Engineer: How does a binder cover a site where acidic strands sit beside a largely hydrophobic helical face? The target is a DUF3006 domain-containing protein from Clostridium, and the binder is a nanobody, numbered sequentially along its chain.

Target: MSLKISHTNIRSKEYKMKKIIVDRIEGHFIVCEDEKENILELKKDDVIGDVKEGDVLVKGKDGKFCLDKALTEKRKKEIEDLMKGMWE

Starting nanobody: QVQLQESGGGLVQAGGSLRLSCTTSGFKNSRLILSWFRQAPGEEREFVGAIVGGFGILDYADSVKGRFTISRDNAKNTFYLQMNSLKTEDTAVYYCAALGLPWDLAAESYDYWGQGTQVTVSS

Backbone model:
């Protein structure tokens, strides 16, 4: 019973975890957009690792944003497929 | 609200070069596909080339590959069409266009268009 509640809470928390997309790099700032189109200016210390335009980041346990390679590659592929369908 | 404004059109000799600019406003870099199209009199509008915001993926029509280059200056919210080795058949009204990518790519996509700039290539 308590384990079920714990799993539900964990699942709800992960489902609601903030995802952001890197819009651009400006000097020491990583400018990102969230799903509500808000702009977030992150410092490199707020992000684990190197990131580039288009990368999808998710907030990890330590409160820092991390590159999600799987989501990034999925989004890139979907955009590439969309381009093919639009121009042909 | 997304807005697009072309500039840089004009008259140029065959073999010459011209650079078109498209200034963009009201949208995010990572959620756009930025494109050039052209339309000659009596013809359908034709794709010229595109760049994907965020990833920088480029695509060009076969008729312009090797002659035209698309680039961006994110600081100026501007993307460019560098046209080299121009031919008389490149004469057209050139349009920049943006395709807005929704946050969820499974959702509906939509187009934004500029007013067009005339390019005339004389022999």
């Amino acid at each position: 019973m308590s384990l079920k509640i714990s799993h539900t809470n964990i699942r709800s928390k992960e489902y609601k975890m903030k995802k952001i997309i890197v819009d651009r790099i400006e000097g020491h700032f990583i400018v990102c957009e969230d799903e509500k189109e808000n702009i977030l200016e992150l410092k490199k210390d707020d992000v684990i690792g190197d990131v580039k335009e288009g990368d999808v980041l998710v907030k990890g346990k330590d409160g820092k944003f991390c590159l999600d390679k799987a989501l990034t590659e999925k989004r890139k592929k979907e955009i590439e497929d969309l381009m093919k369908g639009m121009w042909e | 609200q997304v807005q697009l404004q072309e500039s840089g059109g004009g008259l140029v000799q065959a073999g010459g070069s011209l650079r078109l600019s498209c200034t963009t406003s009201g949208f995010k870099n990572s959620r756009l596909i930025l494109s050039w199209f052209r339309q000659a009199p009596g013809e359908e509008r034709e794709f010229v080339g595109a760049i994907v915001g965020g990833f920088g993926i480029l695509d060009y029509a076969d008729s312009v590959k090797g002659r035209f280059t698309i680039s961006r200056d994110n600081a100026k919210n501007t993307f460019y069409l560098q046209m080299n080795s121009l031919k008389t058949e490149d004469t057209a009204v050139y349009y920049c266009a943006a395709l807005g990518l929704p946050w969820d790519l499974a959702a509906e996509s939509y187009d934004y268009w500029g007013q067009g700039t005339q390019v005339t290539v004389s022999s």

Analyst: It has to reconcile polar pairing with nonpolar burial. Every structure and binding outcome here is predicted rather than measured.

Engineer: Hypothetically, would G54Y with F55W make binding worse or better?

Analyst: Neither, as predicted, so the start remains the running best. In CDR2, Y54 trades glycine's backbone hydrogen bond to the target's own G54 for packing against target E53 and G54. W55 keeps much of the helix contact and bonds to the backbone of target E53. Gains and losses may cancel.

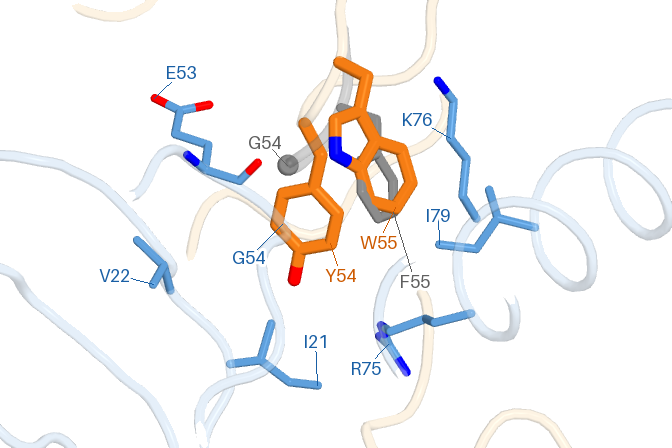
G54Y and F55W, with old side chains gray, new ones orange, and target residues including E53, G54, R75 and I79 blue. These views use one predicted model apiece and draw its polar contacts as dashes; the description keeps to bonds found in a majority of the models.

Engineer: Is the G54A variant worse than the running best?

Analyst: No, predicted binding is comparable, and the start stays. Alanine loses the backbone bond and only grazes target E53 and G54, while binder R72 gains a possibly compensating salt bridge to E53.

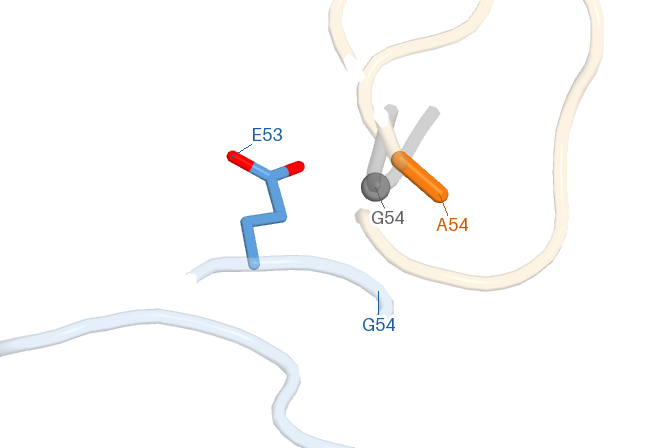
G54A beside target E53 and G54.

Engineer: Rate F55Q with I57E as positive, negative or null for affinity.

Analyst: Negative, the prediction says, so both are dropped. F55 lay against target G54, T72, K76 and I79, and I57 against K76 and E80. The variant has no reliable placement, but polar replacements plausibly sacrifice burial, and glutamate may repel target E80.

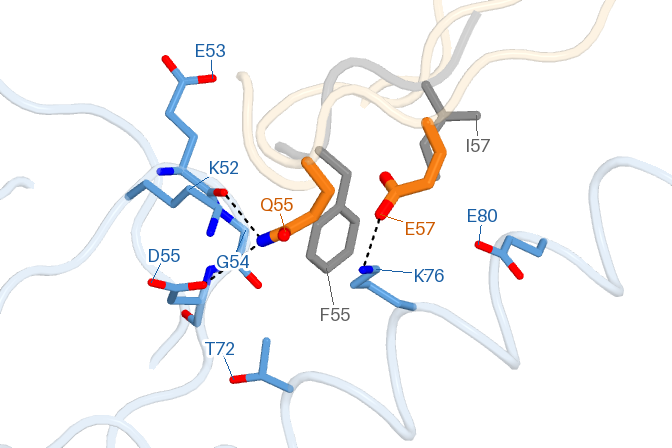
F55Q and I57E near target T72, K76 and E80.

Engineer: Up, down or flat: binding after R31W and L99V?

Analyst: Flat, as modelled, and neither is kept. In CDR1, R31's salt bridges to target E33 and E37 give way to tryptophan packing on I21, R75 and I79, perhaps an even exchange. In CDR3, V99 still reaches target M86.

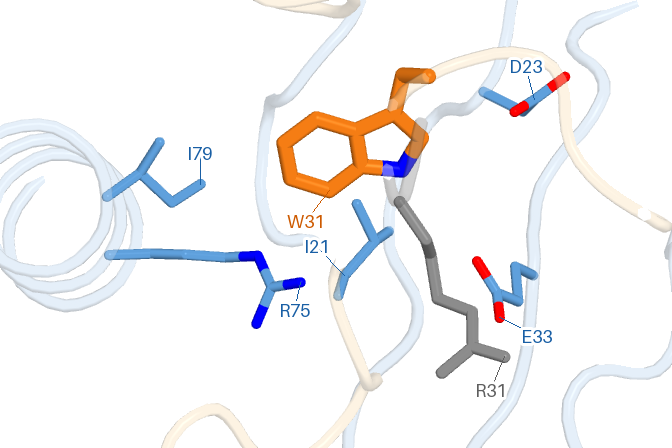
R31W near target I21, E33, R75 and I79, with the old binder laid onto the new pose.

Engineer: Is binding lower or higher after G54V and A107D?

Analyst: Predicted higher, making this the running best. V54 rests against target E53 and G54 in place of the backbone bond. CDR3 position 107 has no steady target contact before or after. Valine's packing is the more visible explanation, but this round cannot separate the edits.

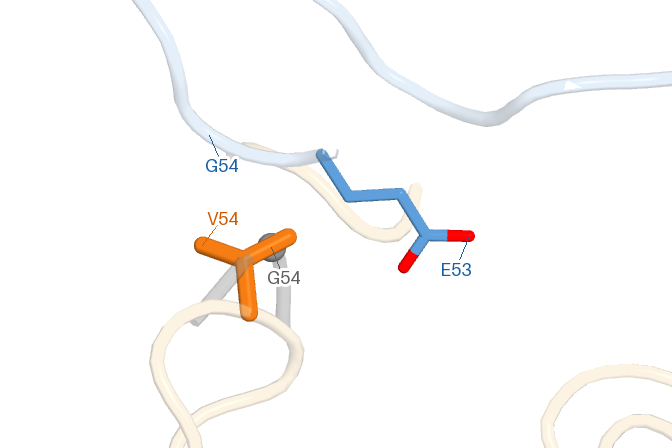
G54V beside target E53 and G54.

Engineer: Would K28G with L99D make binding worse or better?

Analyst: Worse, by prediction, so neither carries forward. K28 formed a salt bridge with target E33 and touched I39, while L99 met target M86. The new pose is uncertain, though a charge beside methionine or a floppier CDR1 could each be costly.

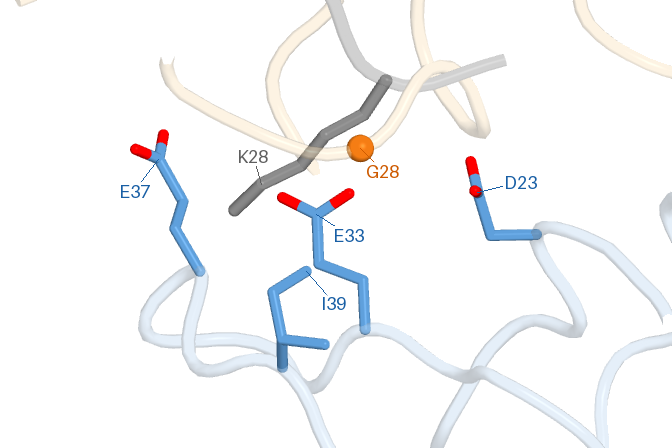
K28G near target E33, E37 and I39.

Engineer: Is the variant with D59P and L105P worse than the running best?

Analyst: Yes, far worse in the prediction, and it is set aside. D59 only brushed target M83, whereas L105 leaned on target R75 and E78. No dependable pose emerges. Proline restricts the backbone and removes its amide hydrogen, so either CDR2 or CDR3 may be distorted.

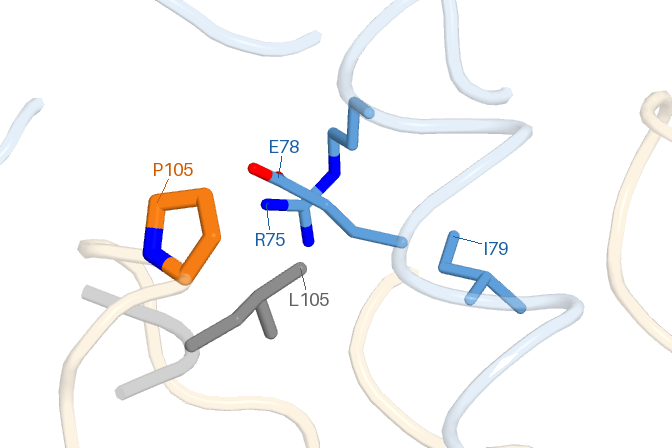
L105P near target R75, E78 and I79.

Engineer: Is K28S positive, negative or null for affinity?

Analyst: Most likely positive, as computed, and it joins the running best. Serine replaces lysine's salt bridge to target E33 with a hydrogen bond. Binder S30 gains a backbone bond to target R75, and binder I33 and I57 reach target M86 and M83, respectively. The shorter side chain may let the binder settle closer.

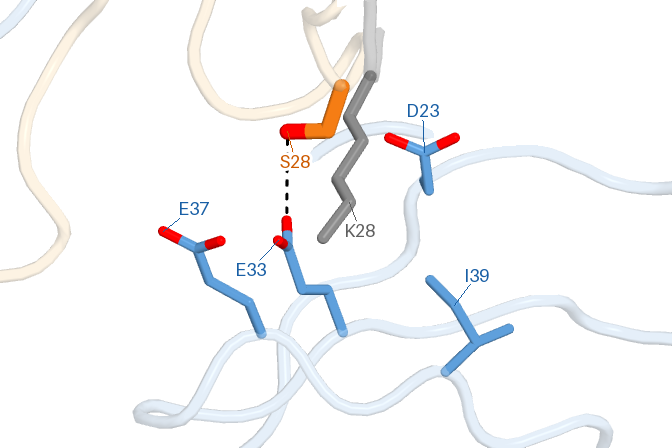
K28S near target D23, E33, E37 and I39.

Engineer: Up, down or flat after R31S and L101I?

Analyst: Predicted binding is sharply down, so both are discarded. S31 loses arginine's salt bridges to target E33 and E37, while I101 still meets target I79. Unlike tryptophan earlier, serine offers little packing in exchange, which may explain the drop, though L101I could contribute.

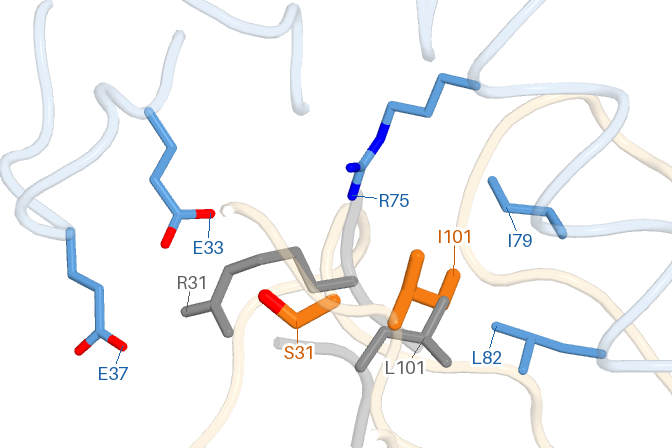
R31S and L101I near target E33, E37, I79 and L82.

Engineer: Is binding lower or higher after N29Y and I33W?

Analyst: Much lower, as modelled, and the running best stands. N29 was hydrogen-bonded to target D23, and I33 nestled among target I79, M83 and M86. The aromatic rings may not fit, but there is no trustworthy pose to confirm that.

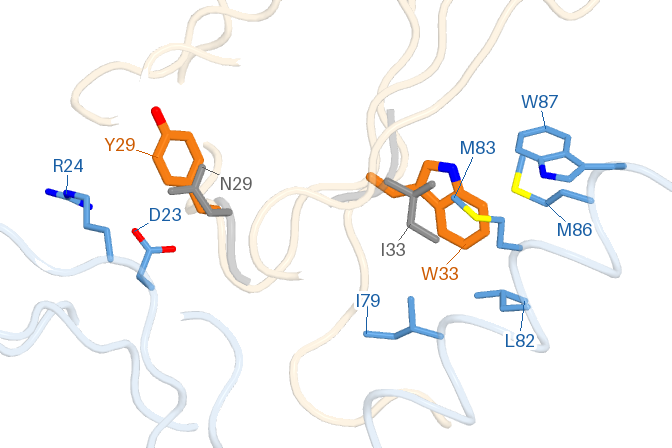
N29Y and I33W near target D23, M83, M86 and W87.

Engineer: Would N29R with V54K make binding worse or better?

Analyst: Far worse is the prediction, so neither stays. N29 held target D23, and V54 touched target E53 and G54. The replacements cannot be placed with confidence. Positive charge near acids looks attractive, but these long side chains may forfeit a close fit.

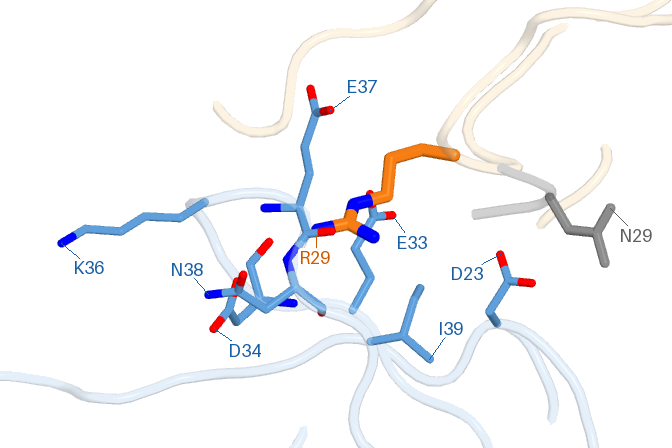
N29R near target D23, E33 and E37, with the variant laid onto the earlier design's pose.

Engineer: Is the V54A variant worse than the running best?

Analyst: Yes, predicted worse, so valine stays. Alanine scarcely reaches target E53 and G54, where valine packed. With binder D107 unchanged, this round isolates valine's advantage over alanine, probably its extra contact surface.

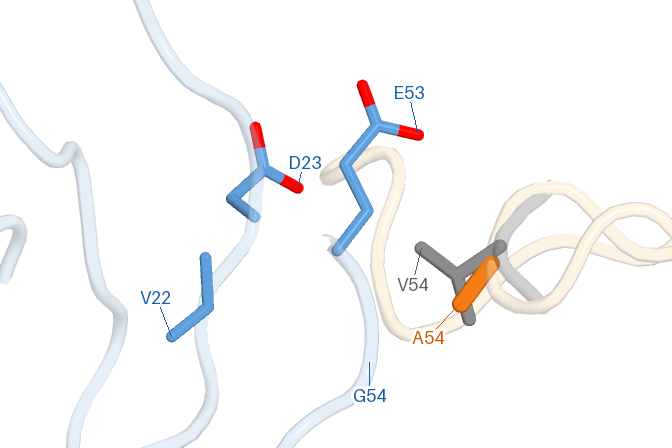
V54A near target D23, E53 and G54.

Engineer: Rate S30I with L105V: positive, negative or null?

Analyst: Negative for expected affinity, and both are dropped. I30 adds packing on target D23 and E33 but loses the hydrogen bond to E33 and the backbone bond to R75. V105 keeps target R75 while losing E78 and L82. Either loss could matter.

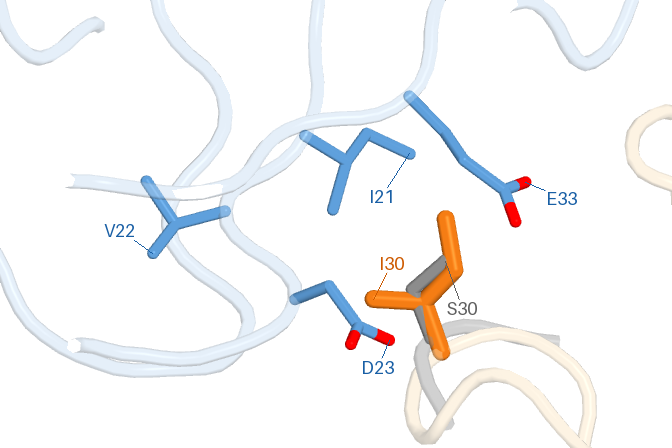
S30I near target I21, D23 and E33.

Engineer: Up, down or flat after S30H and V52S?

Analyst: Up, as predicted, giving a new running best. H30 loses the backbone bond to target R75 but adds packing on D23 and E33 while keeping hydrogen bonds to both. S52 largely gives up valine's contact with target I79 and M83, though binder I57 now reaches I79. Histidine's mix of packing and polarity may help, but neither edit is isolated.

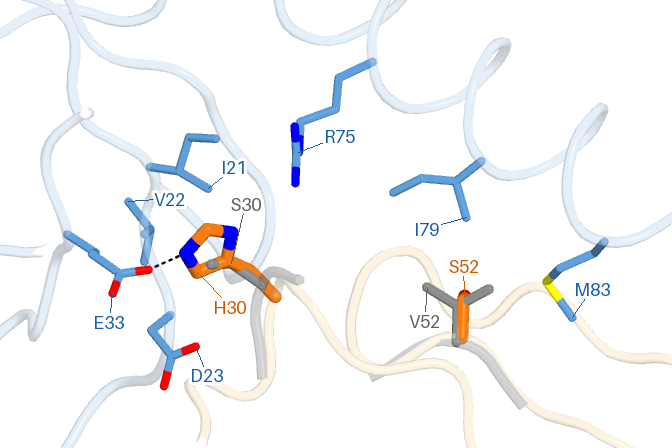
S30H and V52S near target D23, E33, I79 and M83.

Engineer: Is binding lower or higher after H30S and W103F?

Analyst: Lower, as computed, so the running best holds. S30 regains its backbone bond to target R75 but gives up packing on D23 and E33. F103 keeps target I21, D34 and E35, loses E33, and gains K19 and a backbone bond to R75. Thinner packing around E33, from either edit, may be responsible.

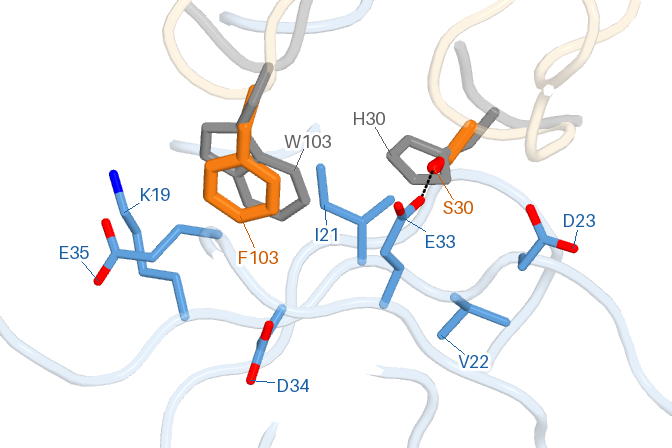
H30S and W103F near target K19, I21, D23 and E33.

Engineer: Would F55W with I57L make binding worse or better?

Analyst: Neither, by prediction, and the pair is not kept. W55 covers much the same surface as phenylalanine, minus target T72. L57 keeps target E80 and M83 and swaps I79 for K76. This patch seems to tolerate different hydrophobic shapes.

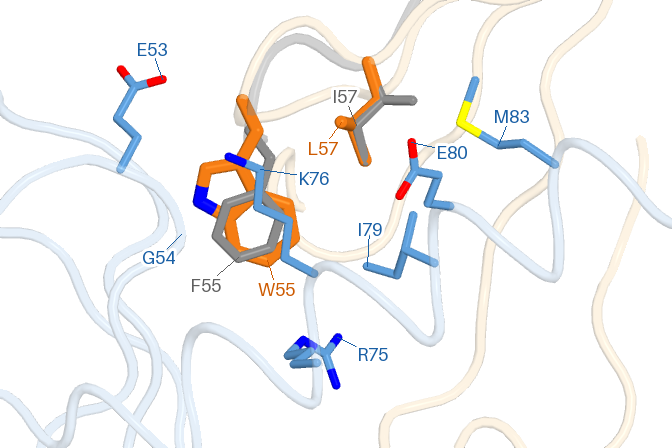
F55W and I57L near target K76, I79, E80 and M83.

Engineer: Which design ranks best overall?

Analyst: The one carrying K28S, S30H, V52S, G54V and A107D. Its predicted binding is far better than the start's, with moderate confidence in the modelled interface.

Final nanobody: QVQLQESGGGLVQAGGSLRLSCTTSGFSNHRLILSWFRQAPGEEREFVGAISGVFGILDYADSVKGRFTISRDNAKNTFYLQMNSLKTEDTAVYYCAALGLPWDLADESYDYWGQGTQVTVSS

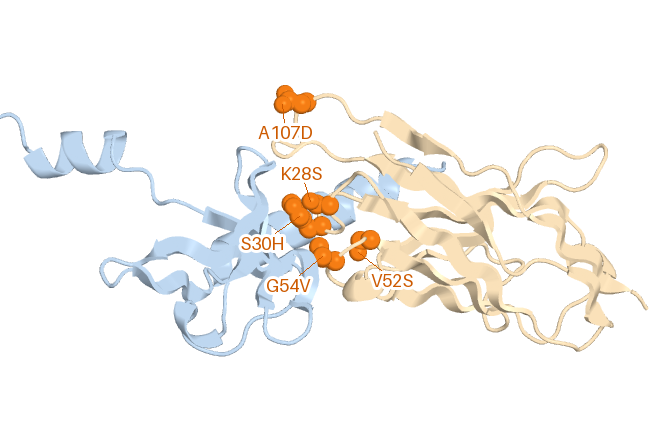
The final complex, with the target pale blue, the binder pale orange, and side chains that differ from the start as orange spheres.

Engineer: What does this target want from a binder?

Analyst: Against the target's acidic D23, E33 and E37, the predictions favor a closely fitting polar CDR1: a small hydrogen-bonding serine at 28, asparagine at 29, histidine at 30 and arginine at 31, where tryptophan also appears tolerated. At binder position 54, they favor valine over alanine for packing against target E53 and G54.

Along the helical face, they favor hydrophobic side chains: an aromatic at 55, isoleucine or leucine at 57, and the retained I33, L99, L101 and L105. Binder W103 covers target I21 and its acidic neighbors, while binder S35, F47 and A50 surround target W87.

They disfavor variants with bulky residues at 29 or 33, polar replacements at 55, 57 or 99, serine at 31, lysine at 54, or proline at 59 or 105. Those warnings come from paired edits, so the blame on any one position remains an inference.